The target is an OmpR/PhoB-type domain-containing protein from Streptomyces.

Target sequence: MEPATPPPVCVDPLEDWVRAPAGERDLQARRAALQARAERRKPMLDEHNVLHHAGRALPLAAGEADLVRLLLDNYRSVVDRIELATRMWPEGTDRRNALDVRVLRARRRLAPLDLVIKTVWRTGYLLDTRRDGDSP

Starting minibinder sequence: SNEFMGRIETFLKKNGGFDEAMRIIKAAKSPEELRNDMFNLLNKIDDRIDSEDESEFIMEIKQFLHNWVDSQ

Predicted complex (target, then binder):
């Protein structure tokens, strides 16, 4: 058995690779690498409020887009909860609950795009790409 | 589920919110009022607790309430 030298961290997928013909394993490895690069790229929210990531697109409602744009401006960095609420509702009341509702809805909408809104305890939220094992 | 509802009850009794939660449920005149009042109670509990896991469970409860209101 001389499969392509397997990555040390991927035992179960490597067992499948070992059984595949050599040419097919090379094609699968190239496809996996292209997918990983696409998934690592920063998501993009366009001028029509359509969120793009990893070859998928999701139109967002205006309120959802407002939240995502603020988090995306600081992609993978925490945005303070009070700052988010203030920027989204500068003259509003009950902003804590409004932000919670918006975050809860956005979490559901973004999951199919492999995007997660993470809570940073006592601080705020950040937008990140879901990793293997992050969900469910 | 019955298991999730039991976890909510246990959590509220542990953190001193069960009686207030029952009052909110009894007094609410709309699903939106119920959600808002429950969120306010949960916020007060969240401000008192010092446990990341319990704070995340509060978000799970909020998600359940949000979904329930959305289905009404």
């Amino acid at each position: 058995m001389e499969p392509a030298t397997p990555p040390p961290v991927c035992v179960d997928p490597l067992e499948d690779w070992v059984r595949a013909p050599a040419g097919e394993r090379d094609l699968q490895a190239r496809r996996a690498a292209l997918q990983a690069r696409a998934e690592r790229r920063k998501p993009m929210l366009d001028e029509h409020n359509v969120l793009h990531h990893a070859g998928r697109a999701l139109p967002l409602a205006a309120g959802e887009a407002d939240l995502v744009r603020l988090l995306l401006d600081n992609y993978r960095s925490v945005v303070d909860r009070i700052e988010l609420a203030t920027r989204m509702w500068p003259e509003g009341t009950d902003r804590r609950n409004a932000l919670d509702v918006r975050v809860l809805r956005a979490r559901r909408r973004l999951a199919p795009l492999d995007l997660v809104i993470k809570t940073v305890w006592r601080t705020g939220y950040l937008l990140d790409t879901r990793r293997d094992g992050d969900s469910p | 589920s019955n298991e999730f509802m039991g976890r909510i009850e246990t959590f509220l009794k542990k953190n001193g919110g069960f009686d207030e939660a029952m009052r909110i449920i009894k007094a609410a005149k709309s699903p939106e009022e119920l959600r808002n009042d429950m969120f306010n109670l949960l916020n007060k509990i969240d401000d008192r607790i010092d446990s990341e896991d319990e704070s995340e469970f509060i978000m799970e409860i909020k998600q359940f309430l949000h979904n329930w209101v959305d289905s009404q």

All structures and outcomes described here are computed predictions, and none has been checked by experiment.

The first candidate carries S55G+E56H, in the binder's fourth helix. S55 rests against the target's loop residue W121, while E56 has no stable partner. The pair ranks better than the starting design and becomes the baseline. G55 only grazes W121, and H56 lightly touches the target's T119. The binder's D46 gains hydrogen bonds to W121 and the backbone at R122, and D47 also bonds to that backbone, although D50 loses its salt bridge to R122. Removing the serine side chain may let the target loop settle closer, but the two changes cannot be credited separately.

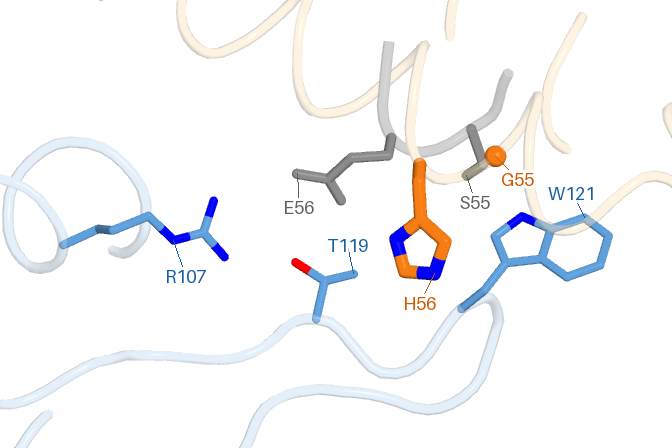
S55G+E56H near the target's R107, T119 and W121, with old side chains in gray, new ones in orange and target residues in blue. Only one of the repeated predictions is pictured each time, with dashes for its possible hydrogen bonds; the text goes by what most predictions agree on, which may be fewer bonds.

G55K puts a long, positive side chain on the binder where glycine skims the target's W121. It ranks far worse than the baseline, and no reliable binding arrangement is predicted. Lysine may crowd the loop and bring its charge too near the target's R122.

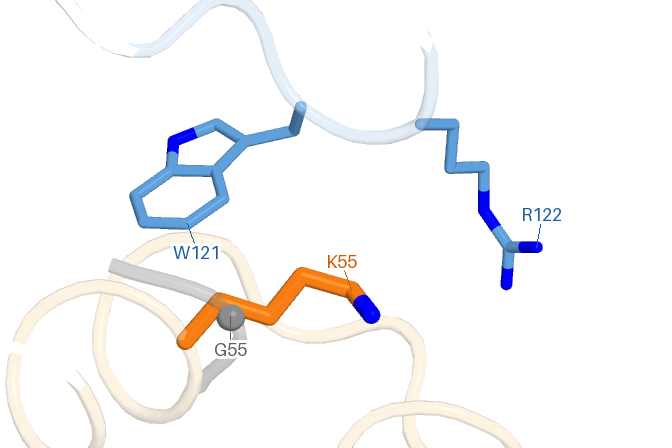
G55K beside the target's W121 and R122.

In the binder's third helix, N43Y replaces an asparagine that hydrogen-bonds to the target's R96 and N97 and lies against R96. The result ranks far worse, with the placement of the binder left uncertain. A large aromatic ring probably cannot reproduce the bonds that a compact amide makes here.

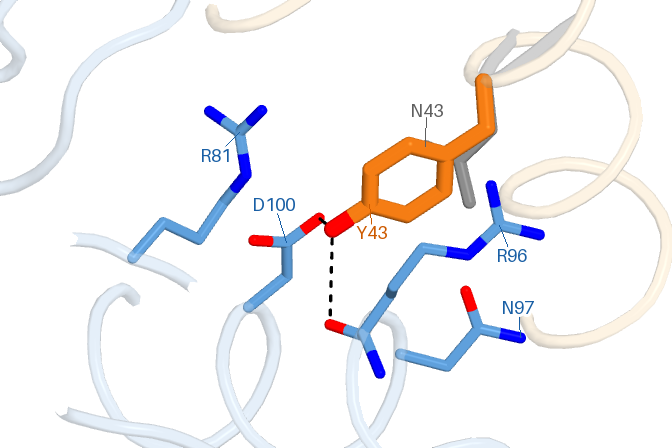
N43Y with the target's R81, R96, N97 and D100.

F39Y+N40L alters two neighbors in the same binder helix. F39 sits against the target's N97, D100 and L104, and N40 hydrogen-bonds to N97. This candidate ranks far worse and yields no dependable complex. The added hydroxyl may fit poorly, and leucine cannot make the amide's hydrogen bond; either could be responsible.

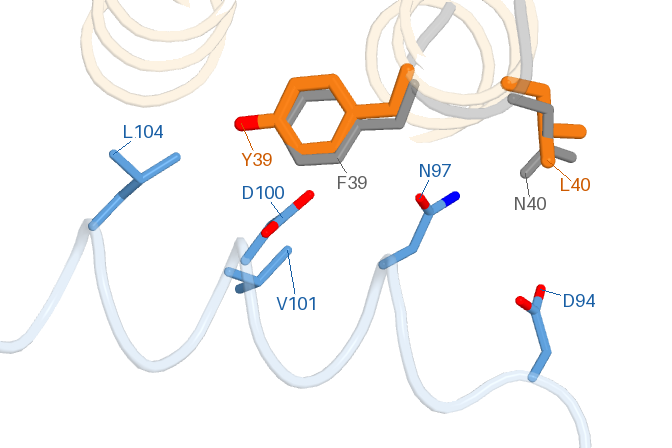
F39Y+N40L with the target's D94, N97, D100, V101 and L104.

H66V changes a histidine in the binder's fourth helix that leans on the target's L104 and R105. It ranks better and is carried forward as the new baseline. V66 contacts the target's V101 and L104, while the binder's F39 shifts from L104 to V101 and M59 gains contact with L104. A compact, nonpolar side chain appears to suit this hydrophobic patch better than a polar ring. That seemingly outweighs two costs: the binder's R35 now lies near the like-charged R105, and N67 loses its packing against the target's R108.

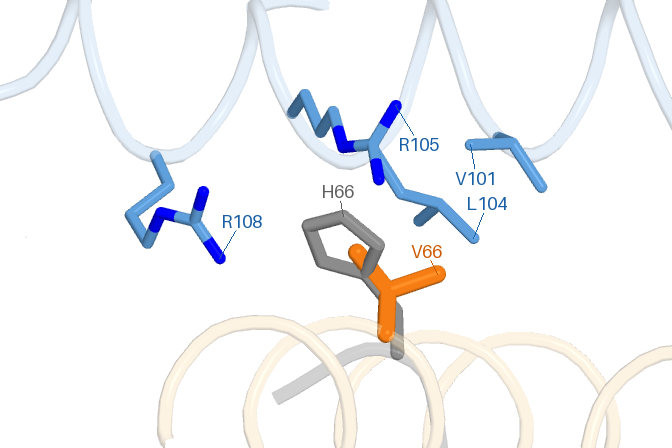
H66V among the target's V101, L104, R105 and R108.

The next candidate is D46E+Q63E. The binder's D46 forms a salt bridge with the target's R96 and hydrogen bonds to W121 and the backbone at R122. Q63 touches the target's L104 and bonds to its backbone. The ranking is about the same, so the baseline stays. E46 keeps all three interactions, suggesting that either acid can serve there. E63 retains the packing but not the hydrogen bond, and the binder's D47 loses its bond at R122, apparently at little net cost.

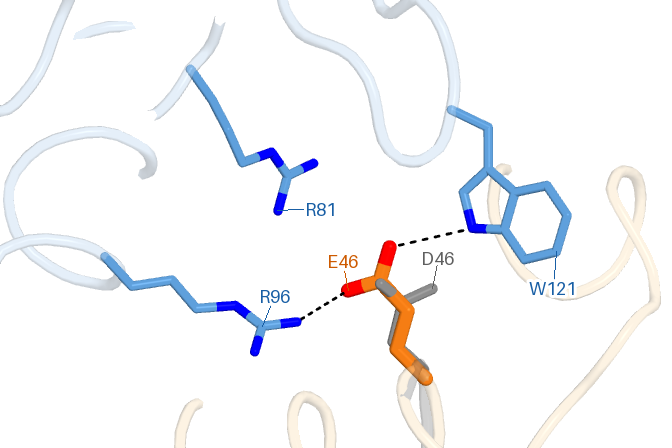
D46E with the target's R81, R96 and W121.

K62E reverses the charge of a fourth-helix binder lysine that pairs with the target's D100 but also lies close to the positive R96. The candidate ranks far worse, and the prediction finds no convincing way to dock it. Glutamate would repel D100, which suggests that the salt bridge matters more than relief from the nearby like charge.

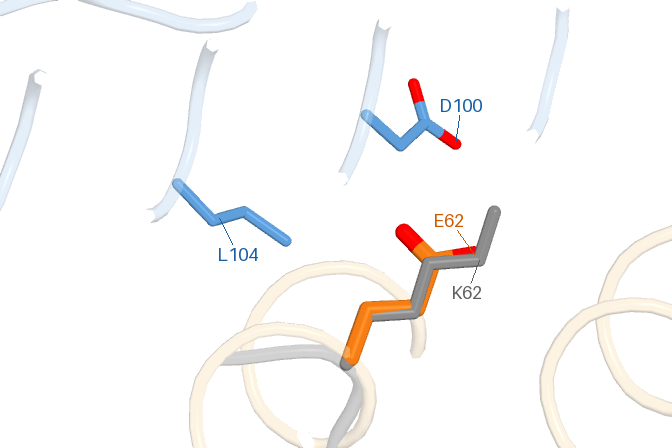
K62E, overlaid on the baseline's pose, with the target's D100 and L104.

M59R+K62Q replaces the same lysine, the partner of the target's D100, along with the binder methionine that lies against the target's L104 and Y125. Together they rank far worse. R59 hydrogen-bonds to Y125 but leaves L104 and approaches the target's positive R81, while Q62 merely brushes L104. The binder also loses the bonds from N36 to N97 and from N43 to R96. The missing salt bridge and the charge placed at a nonpolar contact are both plausible causes.

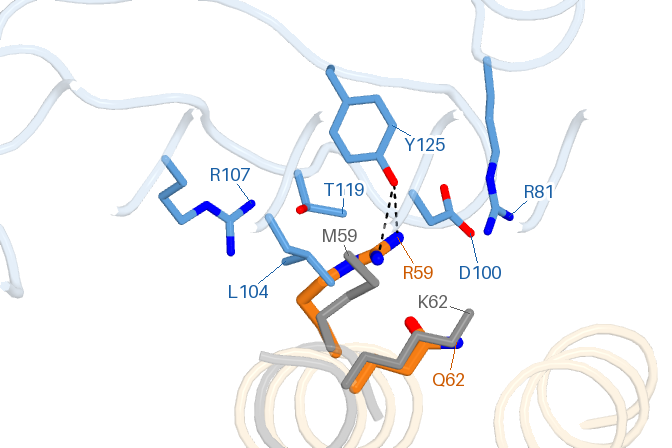
M59R+K62Q with the target's R81, D100, L104, R107, T119 and Y125.

G55R+D70E changes both ends of the binder's fourth helix. G55 has only slight contact with the target's W121, whereas D70 forms salt bridges with R105 and R108 and rests on R108. The combination ranks far worse. E70 keeps both salt bridges. R55 presses against W121 and the like-charged R122, and the binder's D46, D47 and I49 each lose a contact with that loop. Given the earlier lysine result, R55 is the likelier cause, though it is not tested alone.

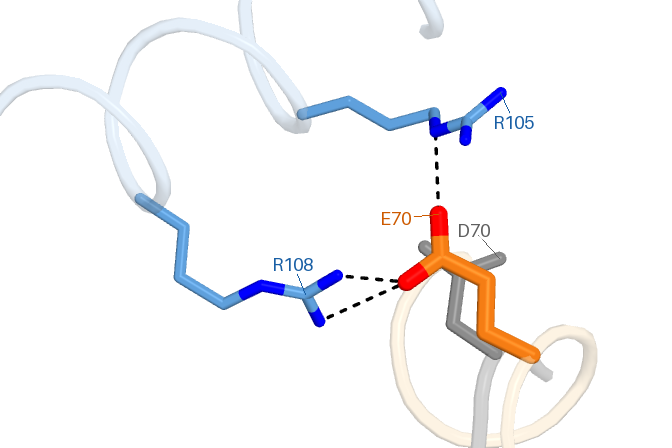
D70E with the target's R105 and R108.

With E52S+D70S, two binder acids become serines. E52 lies against the target's W121, and D70 pairs with R105 and R108. This ranks far worse, and no trustworthy pose emerges. Serine offers less surface to the tryptophan and no charge to the arginines, but the two losses cannot be separated.

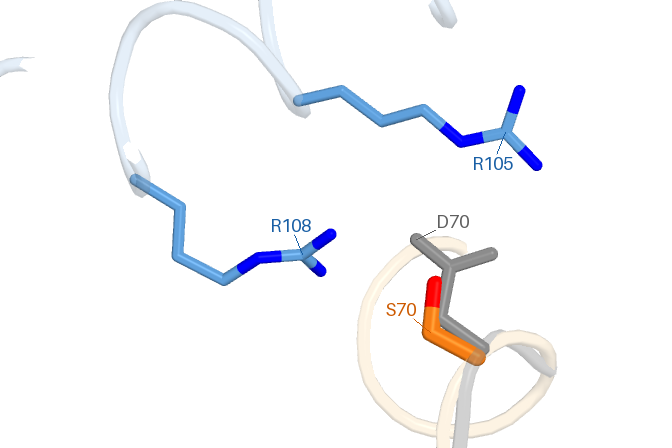
D70S, overlaid on the baseline's pose, with the target's R105 and R108.

D46M+V66A affects the binder aspartate that links the target's R96, W121 and R122, and the valine that covers V101 and L104. The candidate ranks worse. M46 packs against W121 but makes none of the aspartate's polar bonds, and A66 reaches only L104. The binder's F39 returns from V101 to L104, M59 leaves L104, and D50 regains its salt bridge to R122. Both the lost polar bonds and the thinner hydrophobic cover may contribute.

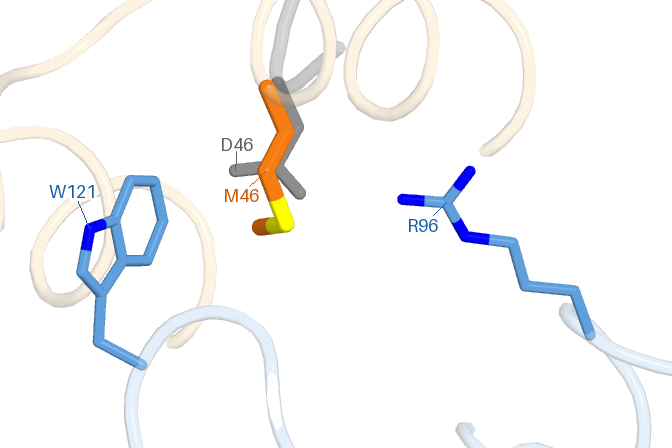
D46M with the target's R96 and W121.

In N43T+M59Q, the binder gives up the asparagine bonded to the target's R96 and N97 and the methionine touching L104 and Y125. A worse ranking follows. T43 still touches R96 but makes neither hydrogen bond, and Q59 turns to bond with the target's T119. The binder's D46 also loses its salt bridge to R96, and N36 its bond to N97. The one new hydrogen bond probably cannot offset the weakened polar network and lost packing.

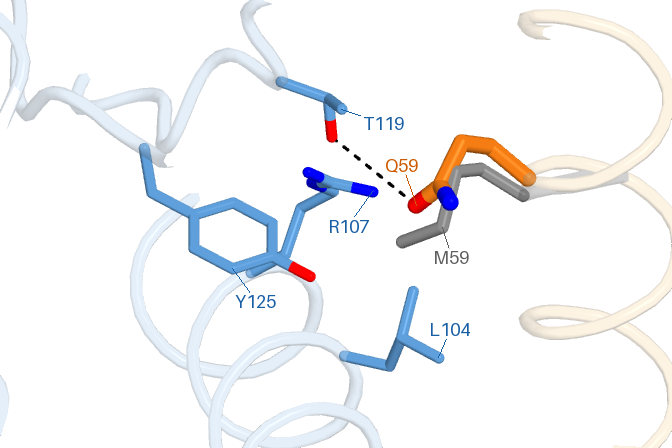
M59Q with the target's L104, R107, T119 and Y125.

G55Y places an aromatic ring at the binder glycine that borders the target's W121. It ranks far worse. The binder is modelled in a different pose, where Y55 contacts the target's A61 and hydrogen-bonds to its E64. Because tyrosine is uncharged, this result suggests that bulk is a problem shared with lysine and arginine at this position.

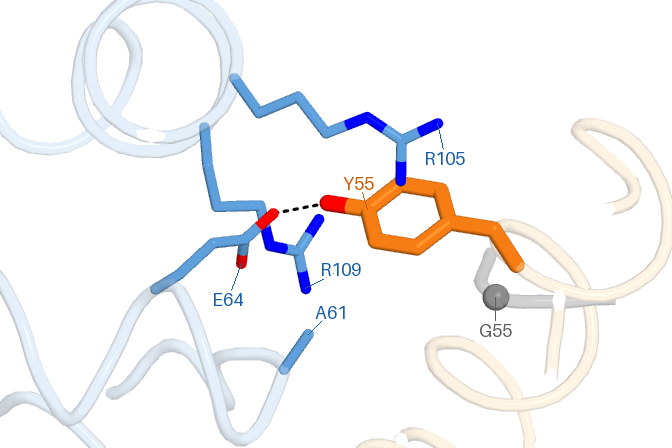
G55Y with the target's A61, E64, R105 and R109, and the baseline binder overlaid on the candidate's pose.

D50E+S51D lies in the loop between the binder's third and fourth helices, where both residues make only glancing contact with the target's W121. The ranking is essentially unchanged, and the baseline is kept. E50 and D51 remain just as peripheral, which probably explains why the extra negative charge brings no gain.

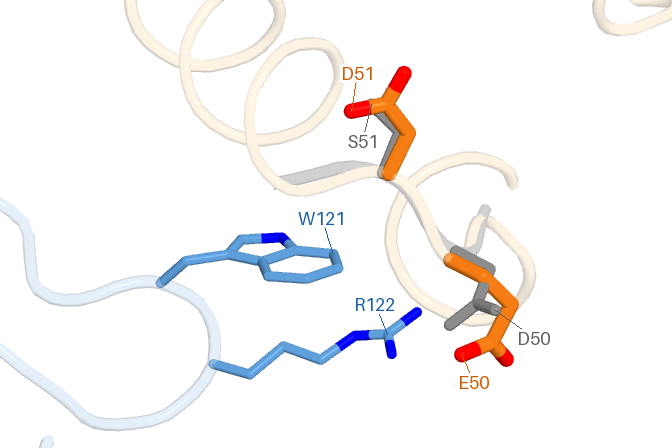
D50E+S51D near the target's W121 and R122.

D50E alone lengthens the same binder aspartate at the fringe of the target's W121. It ranks level with the baseline and is not retained. The glutamate still hardly reaches W121, so the length of this acid seems to matter little.

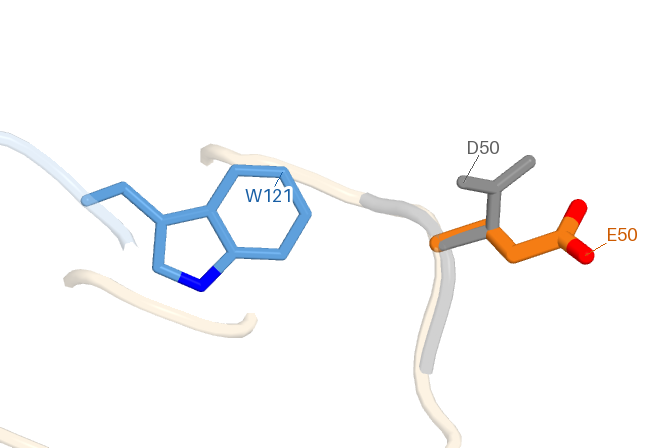
D50E beside the target's W121.

V66D puts an acid in place of the binder valine that contacts the target's V101 and L104. This change ranks worse. D66 forms salt bridges with the target's R105 and R108, but it abandons both hydrophobic contacts, and the binder's D70 stops packing against R108. Since D70 already pairs with these arginines, a second acid probably adds less than the nonpolar contact it displaces.

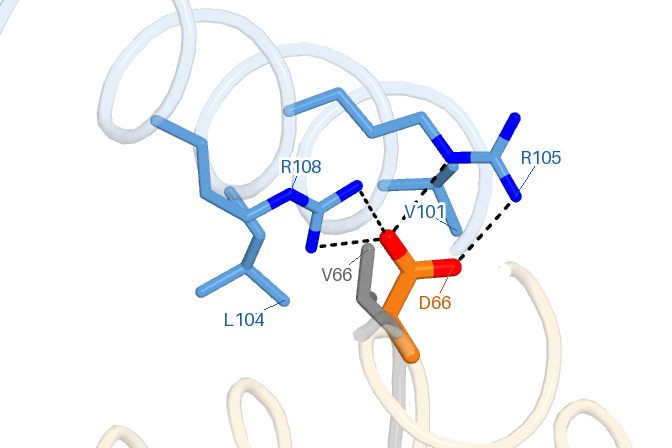
V66D among the target's V101, L104, R105 and R108.

The best design overall carries S55G+E56H+H66V. It ranks far better than the starting design, and its interface is predicted with confidence.

Final sequence: SNEFMGRIETFLKKNGGFDEAMRIIKAAKSPEELRNDMFNLLNKIDDRIDSEDEGHFIMEIKQFLVNWVDSQ

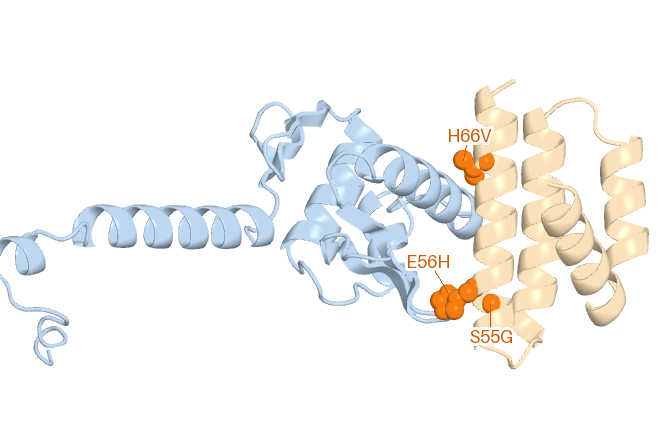
The final complex, with the target in pale blue, the binder in pale orange and side chains that differ from the start as orange spheres.

Against this target, the predictions favor a nonpolar center bordered by matched polar groups. The binder's F39, M59 and V66 cover the target's V101, L104 and Y125, with valine preferred to histidine or aspartate at position 66. The binder's N36, N40 and N43 supply amides to the target's N97, and K62 supplies a positive charge to D100. Acids at binder positions 46 and 47 meet the target's R96, and one at 70 meets R105 and R108. Beside the target's W121, the predictions favor glycine at binder position 55, adopted together with H56, while positions 50 and 51 tolerate the acids tried.

The clearest things to avoid are a large side chain at binder position 55, tyrosine at 43, and an acid at 62 or 66. The evidence for keeping F39, N40, D46, E52, M59 and D70 is less direct, because each is changed only alongside another residue.